# Antibody changes at the surface of a histidine phosphatase family protein

Target, a histidine phosphatase family protein from Nitriliruptoria (possibly one domain): MPLLLLRHVHAGDRRSWDGDDRRRPASERGRRQAVGIVEQYADLPVRRILTSPYTRCVESVEPLAAARGVEVERDDALAEGVPLDVVHRLFAQAGPDAVLCSHGDVIGMVVRDLHDRGVDVGGPDGLRWAKGSTWLLAGADPRRPASVRYLPPPQRP

Starting antibody Fv: VH: QVQLQQSGPELVRPGVSVKISCKGSGYTFTEYHMHWVKQSHAKSLEWIGVFIIAADITNYNQKFKGRATMTVDKSSSTAYMELARLTSEDSAIYYCARAEFLDDINVVMDYWGQGTSVTVSS VL: DIVLTQSPASLAVSLGQRATISCRASESLDIDDIILLNWFQQKPGQPPKLLISAASDLESGVPARFIGSGSGTDFSLNIHPVEEDDTAMYFCQQYFLGRFTFGGGTKLEIK

The predicted pose of the binder on its target:
């Protein structure tokens, strides 16, 4: 039943990347995190994987997709800067047991909206969304989840 | 050289629309987002919205939703903002501003157009 | 929406002295080890120009005498030493999860 909101893995420094930021890849650490996500999700249902089309987001879910035999679906509704109503519409379309990989602003916007509407996200210190972290939204309607849980980034050197 | 060149001043009557253009040059237009900002005669700055060019998605300040329409023409690297049903309170300078995300969460508006003066008079 | 309150509204400073401009946010701008506050300078007849991002990160070409500091809800821009060219309006600006707001501005004049 859950929806999993994944922020892309570590991807190095934007200011050190020469070229189109949409093509900036996961770093070596980020690629290890992506493998760690496979293990972290081992006991979670994964029916669909949707991702921002940015290279770092796609690369965050490729190991999971391969391990679970699920296609990686690119969706512009998960890109940087998209408004909450666009994201909520995608929640309805994604259905149960979906992984949605996106950016810090989108993940943060969703979590802050839940907090502002009275969902327990872990108090003031619960407003977090580190690279490679996951928010698990439990319940029938991810816009009004029964509970939420934060999965910190996989700890892999 | 990054440049944002806006269309010239507008003098219009109440109740009509105005459409302002902003042409980007010196960079790859689709790699950045385009913002629109209003500056009233009191010097205050007000965010109108952003066009996420690569995704063709808009996000509007609620105050302007329904009156402001942002569009882009990727082939000419030009952004447009149309403001409808003008009143004297819309008399202002309107700016386009290029922006990018730093680290997915920190947005910087690093280059601005020269501004377009809109005067609404009866 | 997050409200940014600047003080003072106007400031007159002697050449070579220090100018201090404050910006207070209605809620913390510290997120995930990033501070989501920027500073702009607007000289007469010109568009705003980005000076400082992330509260303290100086933009390319901006003199080191501009110093941004603060965290949480309390931020300041210090200019030391003040030069003639610093006559301008100064704005703090935040982006927080799809919400852009600007402070009311501070006018700096040289005595």
């Amino acid at each position: 039943m859950p929806l999993l909101l994944l922020r892309h893995v570590h991807a190095g420094d934007r200011r050190s990347w020469d070229g189109d930021d949409r093509r900036r890849p996961a770093s070596e650490r980020g690629r290890r995190q992506a493998v760690g996500i496979v293990e972290q999700y081992a006991d979670l249902p994964v029916r669909r994987i949707l991702t921002s089309p940015y290279t770092r987001c796609v690369e965050s879910v490729e190991p999971l997709a391969a391990a679970r035999g699920v296609e990686v679906e690119r969706d512009d509704a998960l890109a940087e800067g998209v408004p909450l109503d666009v994201v909520h519409r995608l929640f309805a379309q994604a259905g149960p047991d979906a992984v949605l990989c996106s950016h810090g602003d989108v993940i943060g916007m969703v979590v802050r909206d839940l907090h502002d509407r009275g969902v327990d996200v872990g108090g003031p210190d619960g407003l977090r969304w580190a690279k490679g972290s996951t928010w698990l939204l439990a319940g029938a309607d991810p816009r009004r989840p029964a509970s939420v849980r934060y999965l910190p980034p996989p700890q892999r050197p | 050289q990054v440049q944002l060149q806006q269309s010239g001043p507008e003098l219009v009557r109440p109740g009509v629309s105005v459409k302002i253009s902003c042409k980007g040059s010196g960079y790859t237009f689709t790699e950045y987002h385009m913002h629109w900002v209003k500056q009233s005669h009191a010097k205050s700055l007000e965010w109108i919205g952003v066009f996420i060019i690569a995704a063709d998605i808009t996000n509007y300040n609620q105050k302007f939703k329904g009156r402001a329409t942002m569009t882009v023409d990727k082939s000419s690297s030009t952004a447009y903002m149309e403001l409808a049903r003008l009143t004297s309170e819309d008399s202002a300078i309107y700016y386009c501003a290029r922006a990018e995300f730093l680290d997915d969460i920190n947005v910087v508006m690093d280059y601005w157009g020269q501004g377009t003066s809109v005067t609404v008079s009866s | 929406d997050i409200v940014l309150t600047q003080s003072p509204a106007s400031l007159a400073v002697s050449l070579g002295q220090r100018a201090t401009i404050s910006c207070r946010a209605s809620e913390s701008l510290d997120i995930d080890d990033i501070i989501l506050l920027n500073w702009f300078q607007q000289k007469p007849g010109q568009p705003p120009k980005l000076l400082i991002s992330a509260a303290s990160d100086l933009e390319s070409g901006v003199p080191a005498r501009f110093i941004g500091s603060g965290s949480g809800t309390d931020f300041s821009l210090n200019i030391h030493p003040v030069e003639e060219d610093d006559t301008a309006m100064y704005f703090c600006q935040q982006y927080f999860l799809g919400r852009f707001t600007f402070g009311g501005g501070t006018k700096l004049e040289i005595k």

The site combined basic and histidine residues (R7, H8, R14, R15, R56, H103), acidic residues (D20, D76, E80, D105) and nonpolar patches around V82 and M109. The heavy-chain CDR-H3 loop lay near R7 and E80, CDR-H2 near V82, and the light chain near R112 and W129.

Numbering runs sequentially along each chain, and residues without a chain label belong to the target. All structures and binding effects were computed, not measured. Each mutant was built on and compared with the working design, the best one up to that point.

## Heavy-chain E100F and N106F

With heavy-chain E100F and N106F, the model rated the antibody more likely to bind, and this mutant became the working design. The CDR-H3 glutamate had formed a salt bridge with R14, which its replacement only grazed. Neither side chain at heavy-chain 106 made lasting contact. Light-chain D57 gained a salt bridge to R15, but the contacts did not clearly explain the improvement.

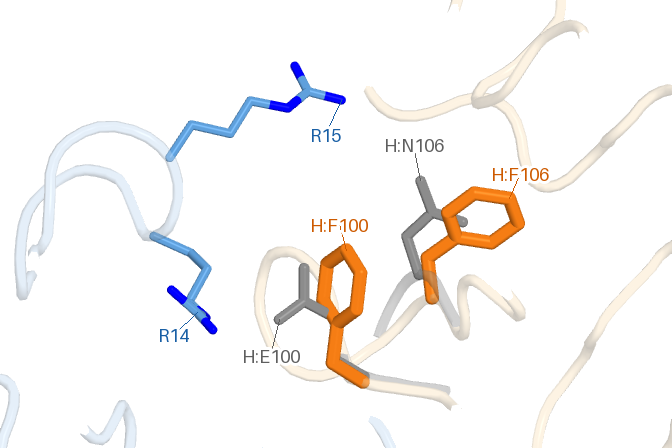
Heavy-chain E100F and N106F near target R14 and R15, with old side chains in gray, new ones in orange and target residues in blue. Throughout, dashed lines are the polar contacts of just the one model drawn; the discussion ignores those that don't recur across predictions.

## Heavy-chain I57L

Heavy-chain I57L made binding less likely in the model. In CDR-H2, isoleucine had rested against D76, V82 and V86, whereas leucine kept only the valines. The light-chain D57 bridge to R15 also disappeared. The two side chains are equal in size, so isoleucine's branching near the backbone probably fitted this patch better.

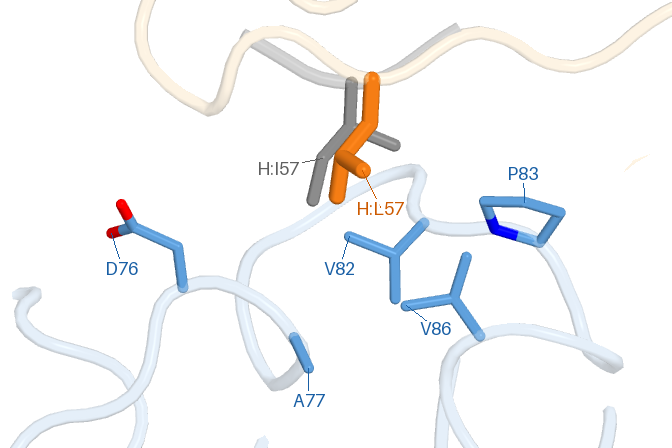
Heavy-chain I57L beside target D76, V82 and V86.

## Heavy-chain A55L and L102S, light-chain D32V

Heavy-chain A55L and L102S with light-chain D32V left the predicted likelihood of binding about the same, and were not kept. Heavy-chain L55 met D76 as alanine had, while heavy-chain S102 gave up most of leucine's contact with R14 and R15. Light-chain V32 traded a salt bridge with R7 for contact with W129. Light-chain F96 settled against R112, and the light-chain D57 bridge was lost. Gains and losses may have cancelled.

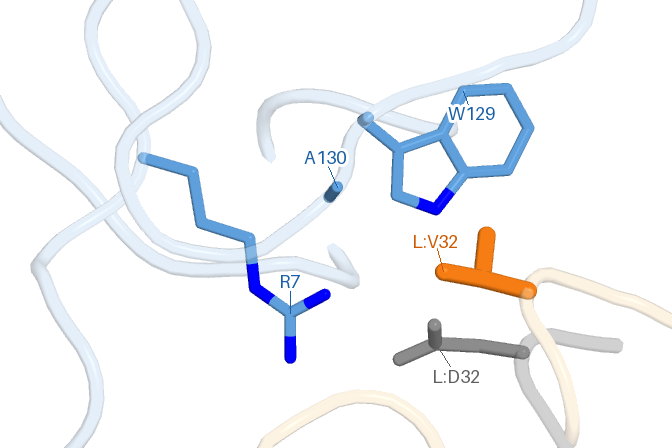
Light-chain D32V near target R7 and W129.

## Heavy-chain F101L, light-chain I31T

The mutant carrying heavy-chain F101L and light-chain I31T was less likely to bind, by the model. The CDR-H3 phenylalanine had covered E80, G81 and D105, and leucine missed G81, where the exposed backbone can suit a flat ring. In CDR-L1, the smaller, polar threonine lost isoleucine's contact with W129. Heavy-chain H33 gained contact with E80, and the light-chain D57 bridge dropped out. Either change could have been responsible.

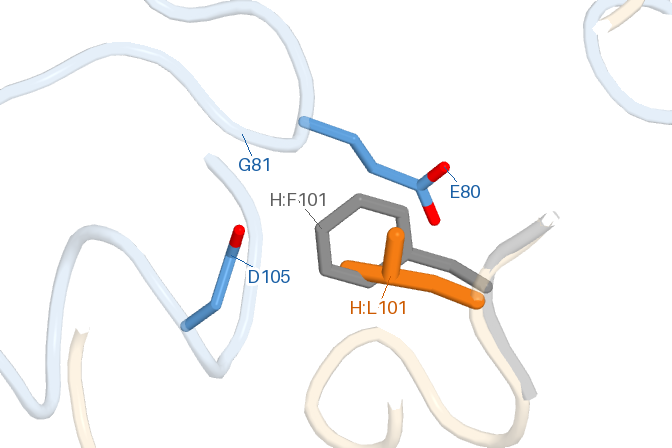
Heavy-chain F101L beside target E80, G81 and D105.

## Heavy-chain H33G and I105L

Heavy-chain H33G and I105L produced a mutant about as likely to bind in the model, so the working design stood. The CDR-H1 histidine had only brushed Y54 and E80, so its removal probably cost little. Leucine met G104 as isoleucine had. The light-chain D57 bridge was again absent, suggesting that it contributed little.

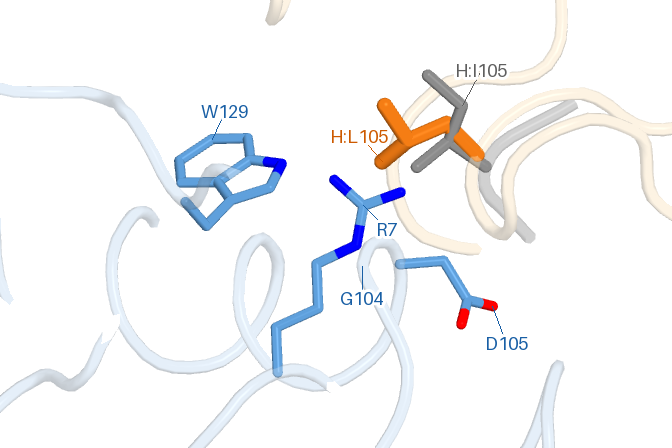
Heavy-chain I105L near target G104, D105 and W129.

## Heavy-chain I57G and L102A, light-chain F96L

Combining heavy-chain I57G and L102A with light-chain F96L made predicted binding far less likely. The model could not place this antibody reliably, so its contacts were unknown. The changes removed the side chain lying on D76, V82 and V86, shortened the one against R14 and R15, and replaced a ring that skimmed R112. Since serine had been tolerated at heavy-chain 102 in another combination, the loss of heavy-chain I57 was the stronger suspect.

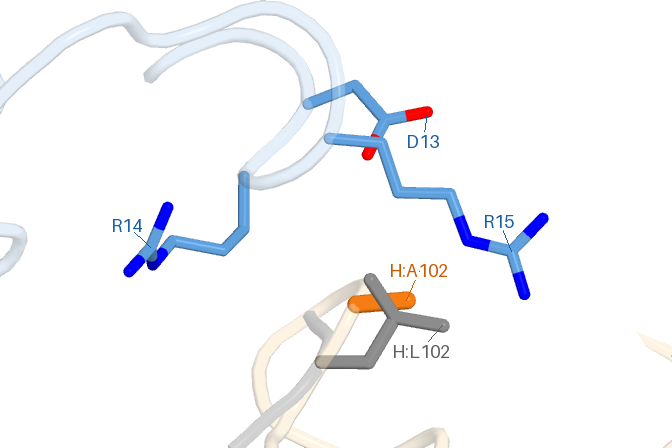
Heavy-chain L102A near target D13, R14 and R15.

## Heavy-chain H33N, I52D and F101D

Heavy-chain H33N, I52D and F101D gave a mutant that the model judged far less likely to bind, with no dependable binding position. Heavy-chain I52 had lain against G81 and V82, and heavy-chain F101 against E80, G81 and D105. Aspartates there would remove nonpolar surface and bring negative charge toward an acidic patch. That plausibly outweighed replacing the lightly engaged histidine, although no change was tested alone.

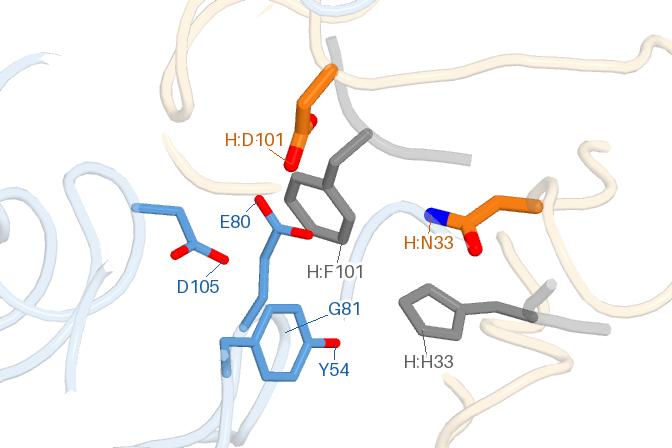
Heavy-chain F101D and H33N near target Y54, E80, G81 and D105.

## Heavy-chain D103S

After heavy-chain D103S, the antibody was more likely to bind by the model, and the change was carried forward. This CDR-H3 position kept its backbone hydrogen bond to R7, while its salt bridge with K131 became a hydrogen bond. Serine may have eased the crowding of negative charge beside heavy-chain D104, or been cheaper to withdraw from water, while still offering K131 a polar partner.

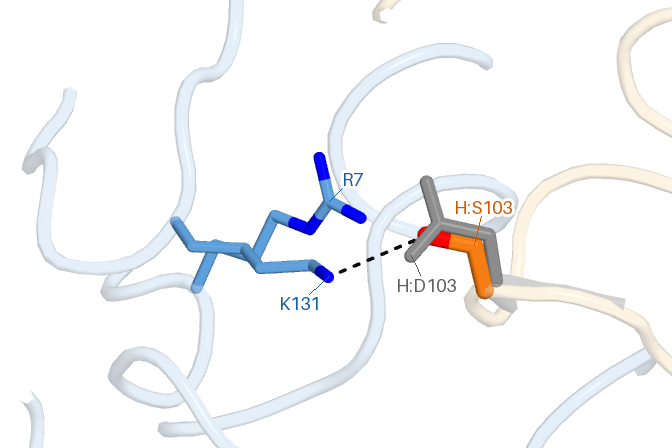
Heavy-chain D103S beside target R7 and K131.

## Heavy-chain A54I and F100I

Heavy-chain A54I and F100I sharply lowered the modelled likelihood of binding. Heavy-chain I54 still touched R22, but heavy-chain I100 scarcely reached R14, against which phenylalanine had by then settled. Heavy-chain L102 also lost R14 and R15, and heavy-chain S103 lost its backbone bond to R7. This pattern suggested a displaced CDR-H3, caused either by branching within the loop or by added bulk in CDR-H2.

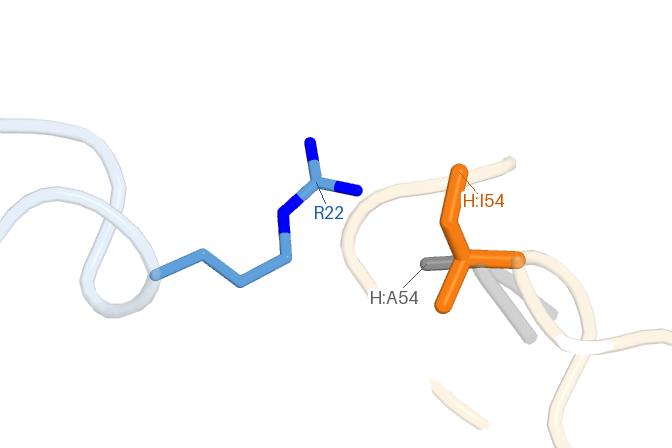
Heavy-chain A54I beside target R22.

## Heavy-chain H33F, light-chain I31M and D32E

The model found the mutant with heavy-chain H33F and light-chain I31M and D32E more likely to bind, and it became the working design. Phenylalanine kept the contact that histidine now made with E80. Light-chain I31 had slipped away from W129, and the longer, flexible methionine regained it. Glutamate preserved the salt bridge to R7. Heavy-chain F100 lost its contact with R14, and heavy-chain S103 its backbone bond to R7. The W129 contact was a plausible source of the gain, but the changes were not separated.

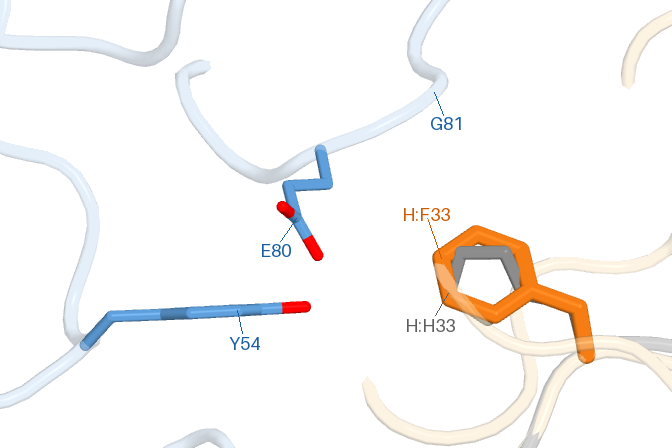
Heavy-chain H33F near target Y54, E80 and G81.

## Heavy-chain I57Y and S103T, light-chain L97R

With heavy-chain I57Y and S103T and light-chain L97R, binding was predicted to be far less likely, and the antibody's placement was uncertain. In CDR-L3, leucine had nestled among D105, G108, M109 and R112, where arginine could disturb the nonpolar fit and repel R112. Tyrosine may also have been too large for the V82 and V86 patch. The serine had only grazed E80, although its replacement could not be ruled out as a cause.

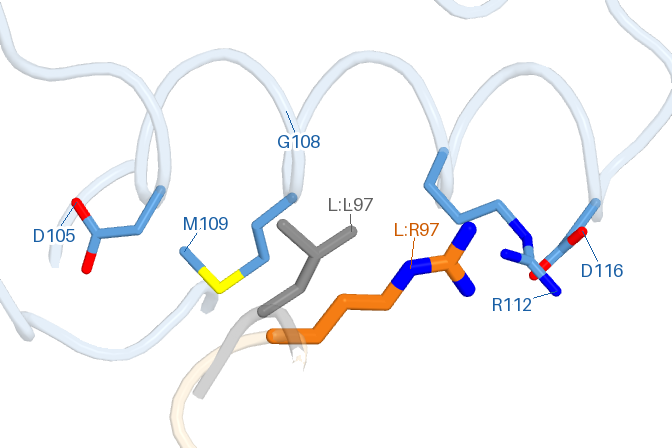
Light-chain L97R, laid onto the earlier design's pose, near target D105, G108, M109 and R112.

## Heavy-chain E31V, T58F and D104Y

Heavy-chain E31V, T58F and D104Y left the antibody far less likely to bind in the model, which found no reliable arrangement for the complex. The glutamate had lain against the like-charged D20, and the threonine had just reached P83. The aspartate, in contrast, had formed salt bridges with R7 and R56 and hydrogen bonds with H8, H103 and the G104 backbone. A bulky, neutral tyrosine was unlikely to reproduce that network.

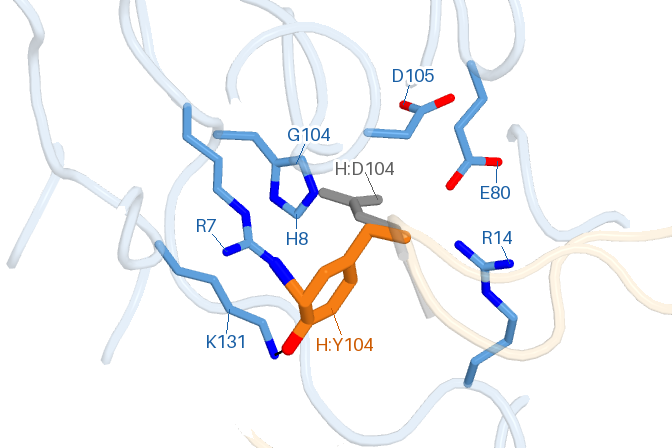
Heavy-chain D104Y near target R7, H8, G104 and D105.

## Heavy-chain E31G, light-chain M31I and E32F

Predicted binding became much less likely with heavy-chain E31G and light-chain M31I and E32F. Glycine retained only faint contact with D20 and R22, and isoleucine hardly reached W129. Phenylalanine lay against R128 and W129 but gave up the R7 salt bridge. Hydrogen bonds from heavy-chain D104 to H103 and light-chain Y95 to D105 vanished, as did heavy-chain L102's contact with R14. Valine had replaced the same bridge without net harm in an earlier mutant, so this wider disturbance may have mattered more.

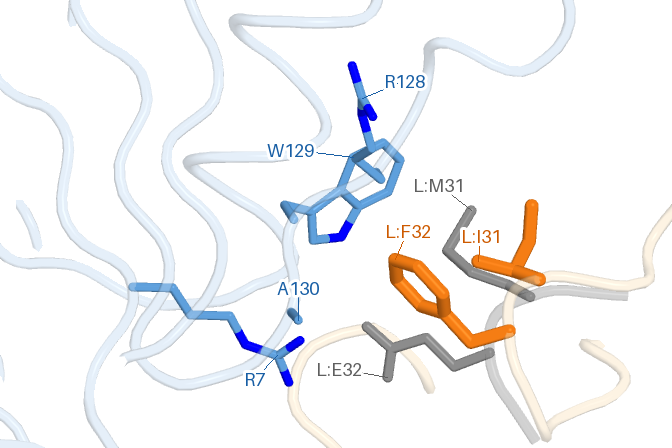
Light-chain E32F and M31I near target R7, R128 and W129.

## Heavy-chain E31L, Y32R and N59G

The heavy-chain E31L, Y32R and N59G mutant was less likely to bind, according to the model. Leucine kept contact with D20 without the charge conflict, but arginine lost tyrosine's light touch on R14, and glycine surrendered most contact with P83. Elsewhere in the heavy chain, F33 shifted from E80 to G81, I57 reached P83, D104 gained a bridge to R14, and L102 left R14 and R15. Any benefit from removing the repulsion was apparently outweighed.

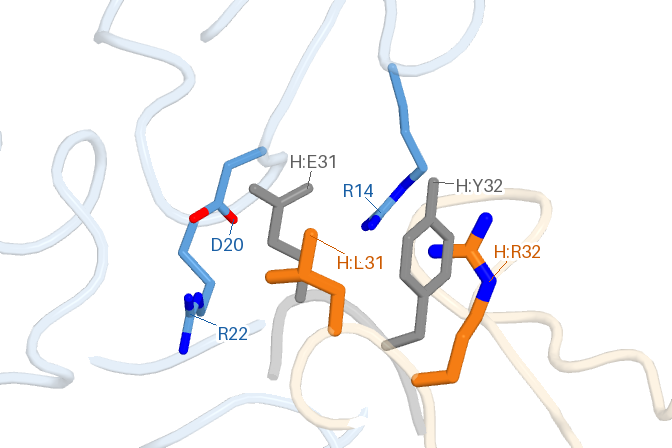
Heavy-chain E31L and Y32R near target R14, D20 and R22.

## Heavy-chain D104Q

Heavy-chain D104Q alone made the antibody far less likely to bind by the model, and no trustworthy complex emerged. Glutamine can form hydrogen bonds, but it is longer than aspartate and lacks the charge to pair with R7 and R56. Together with the tyrosine mutant, this suggested that the pocket required a compact, negative side chain, despite the nearby E80.

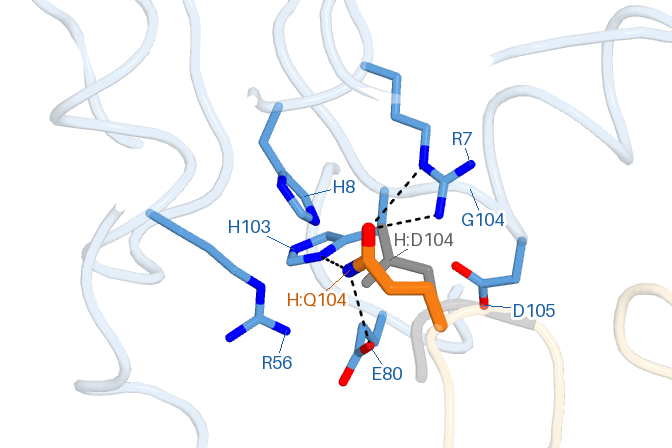
Heavy-chain D104Q among target R7, H8, R56 and H103.

## Heavy-chain E31D and F101Q

Heavy-chain E31D and F101Q greatly reduced the computed likelihood of binding. Aspartate gained a salt bridge with R22 while remaining near D20. Glutamine kept E80 but lost the ring's contacts with G81 and D105. Heavy-chain D104 came against E80 and lost its bridge to R56, and heavy-chain L102 left R14 and R15. The phenylalanine may have braced CDR-H3: every mutant replacing it fared worse, though each carried other changes.

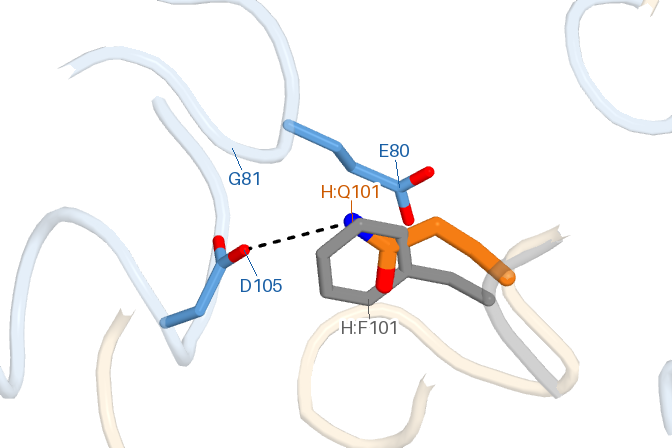
Heavy-chain F101Q beside target E80, G81 and D105.

## The final design

The best design carried heavy-chain H33F, E100F, D103S and N106F and light-chain I31M and D32E. The model rated it far more likely to bind than the starting antibody and was confident of its interface.

Final sequence: VH: QVQLQQSGPELVRPGVSVKISCKGSGYTFTEYFMHWVKQSHAKSLEWIGVFIIAADITNYNQKFKGRATMTVDKSSSTAYMELARLTSEDSAIYYCARAFFLSDIFVVMDYWGQGTSVTVSS VL: DIVLTQSPASLAVSLGQRATISCRASESLDMEDIILLNWFQQKPGQPPKLLISAASDLESGVPARFIGSGSGTDFSLNIHPVEEDDTAMYFCQQYFLGRFTFGGGTKLEIK

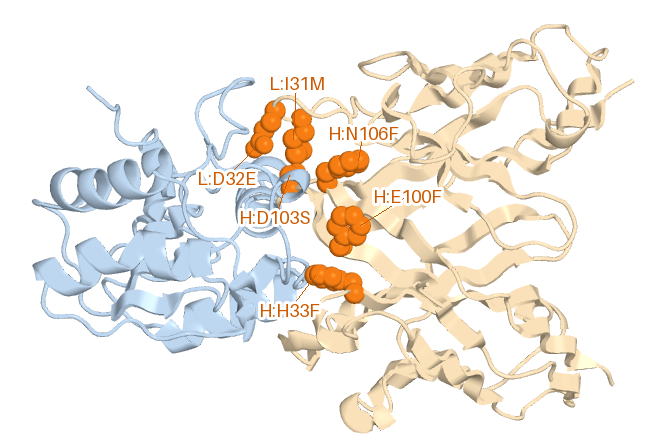
The final complex, with the target in pale blue, the antibody in pale orange and the side chains that differ from the start as orange spheres.

## What the target wanted from a binder

Above all, the predictions favored aspartate at heavy-chain 104, bridging R7 and R56 and hydrogen bonding to H8 and H103. Single changes also supported a small, neutral serine at heavy-chain 103 and isoleucine over leucine at heavy-chain 57, against D76, V82 and V86.

Evidence from combined changes favored nonpolar side chains around that anchor: heavy-chain F101 over E80, G81 and D105, heavy-chain I52 against G81 and V82, and light-chain L97 beside M109. Light-chain M31 reaching W129 and heavy-chain F33 against E80 belonged to an improved combination. Light-chain E27 and E32 paired with R112 and R7 in the final model, although the bridges to R14 and K131 had proved dispensable.

The predictions argued against neutralizing heavy-chain D104, placing acids against the E80 and G81 surface, bringing positive charge toward R112, and greatly shrinking or enlarging heavy-chain I57. They favored preserving the fit of CDR-H3 over adding salt bridges at the rim.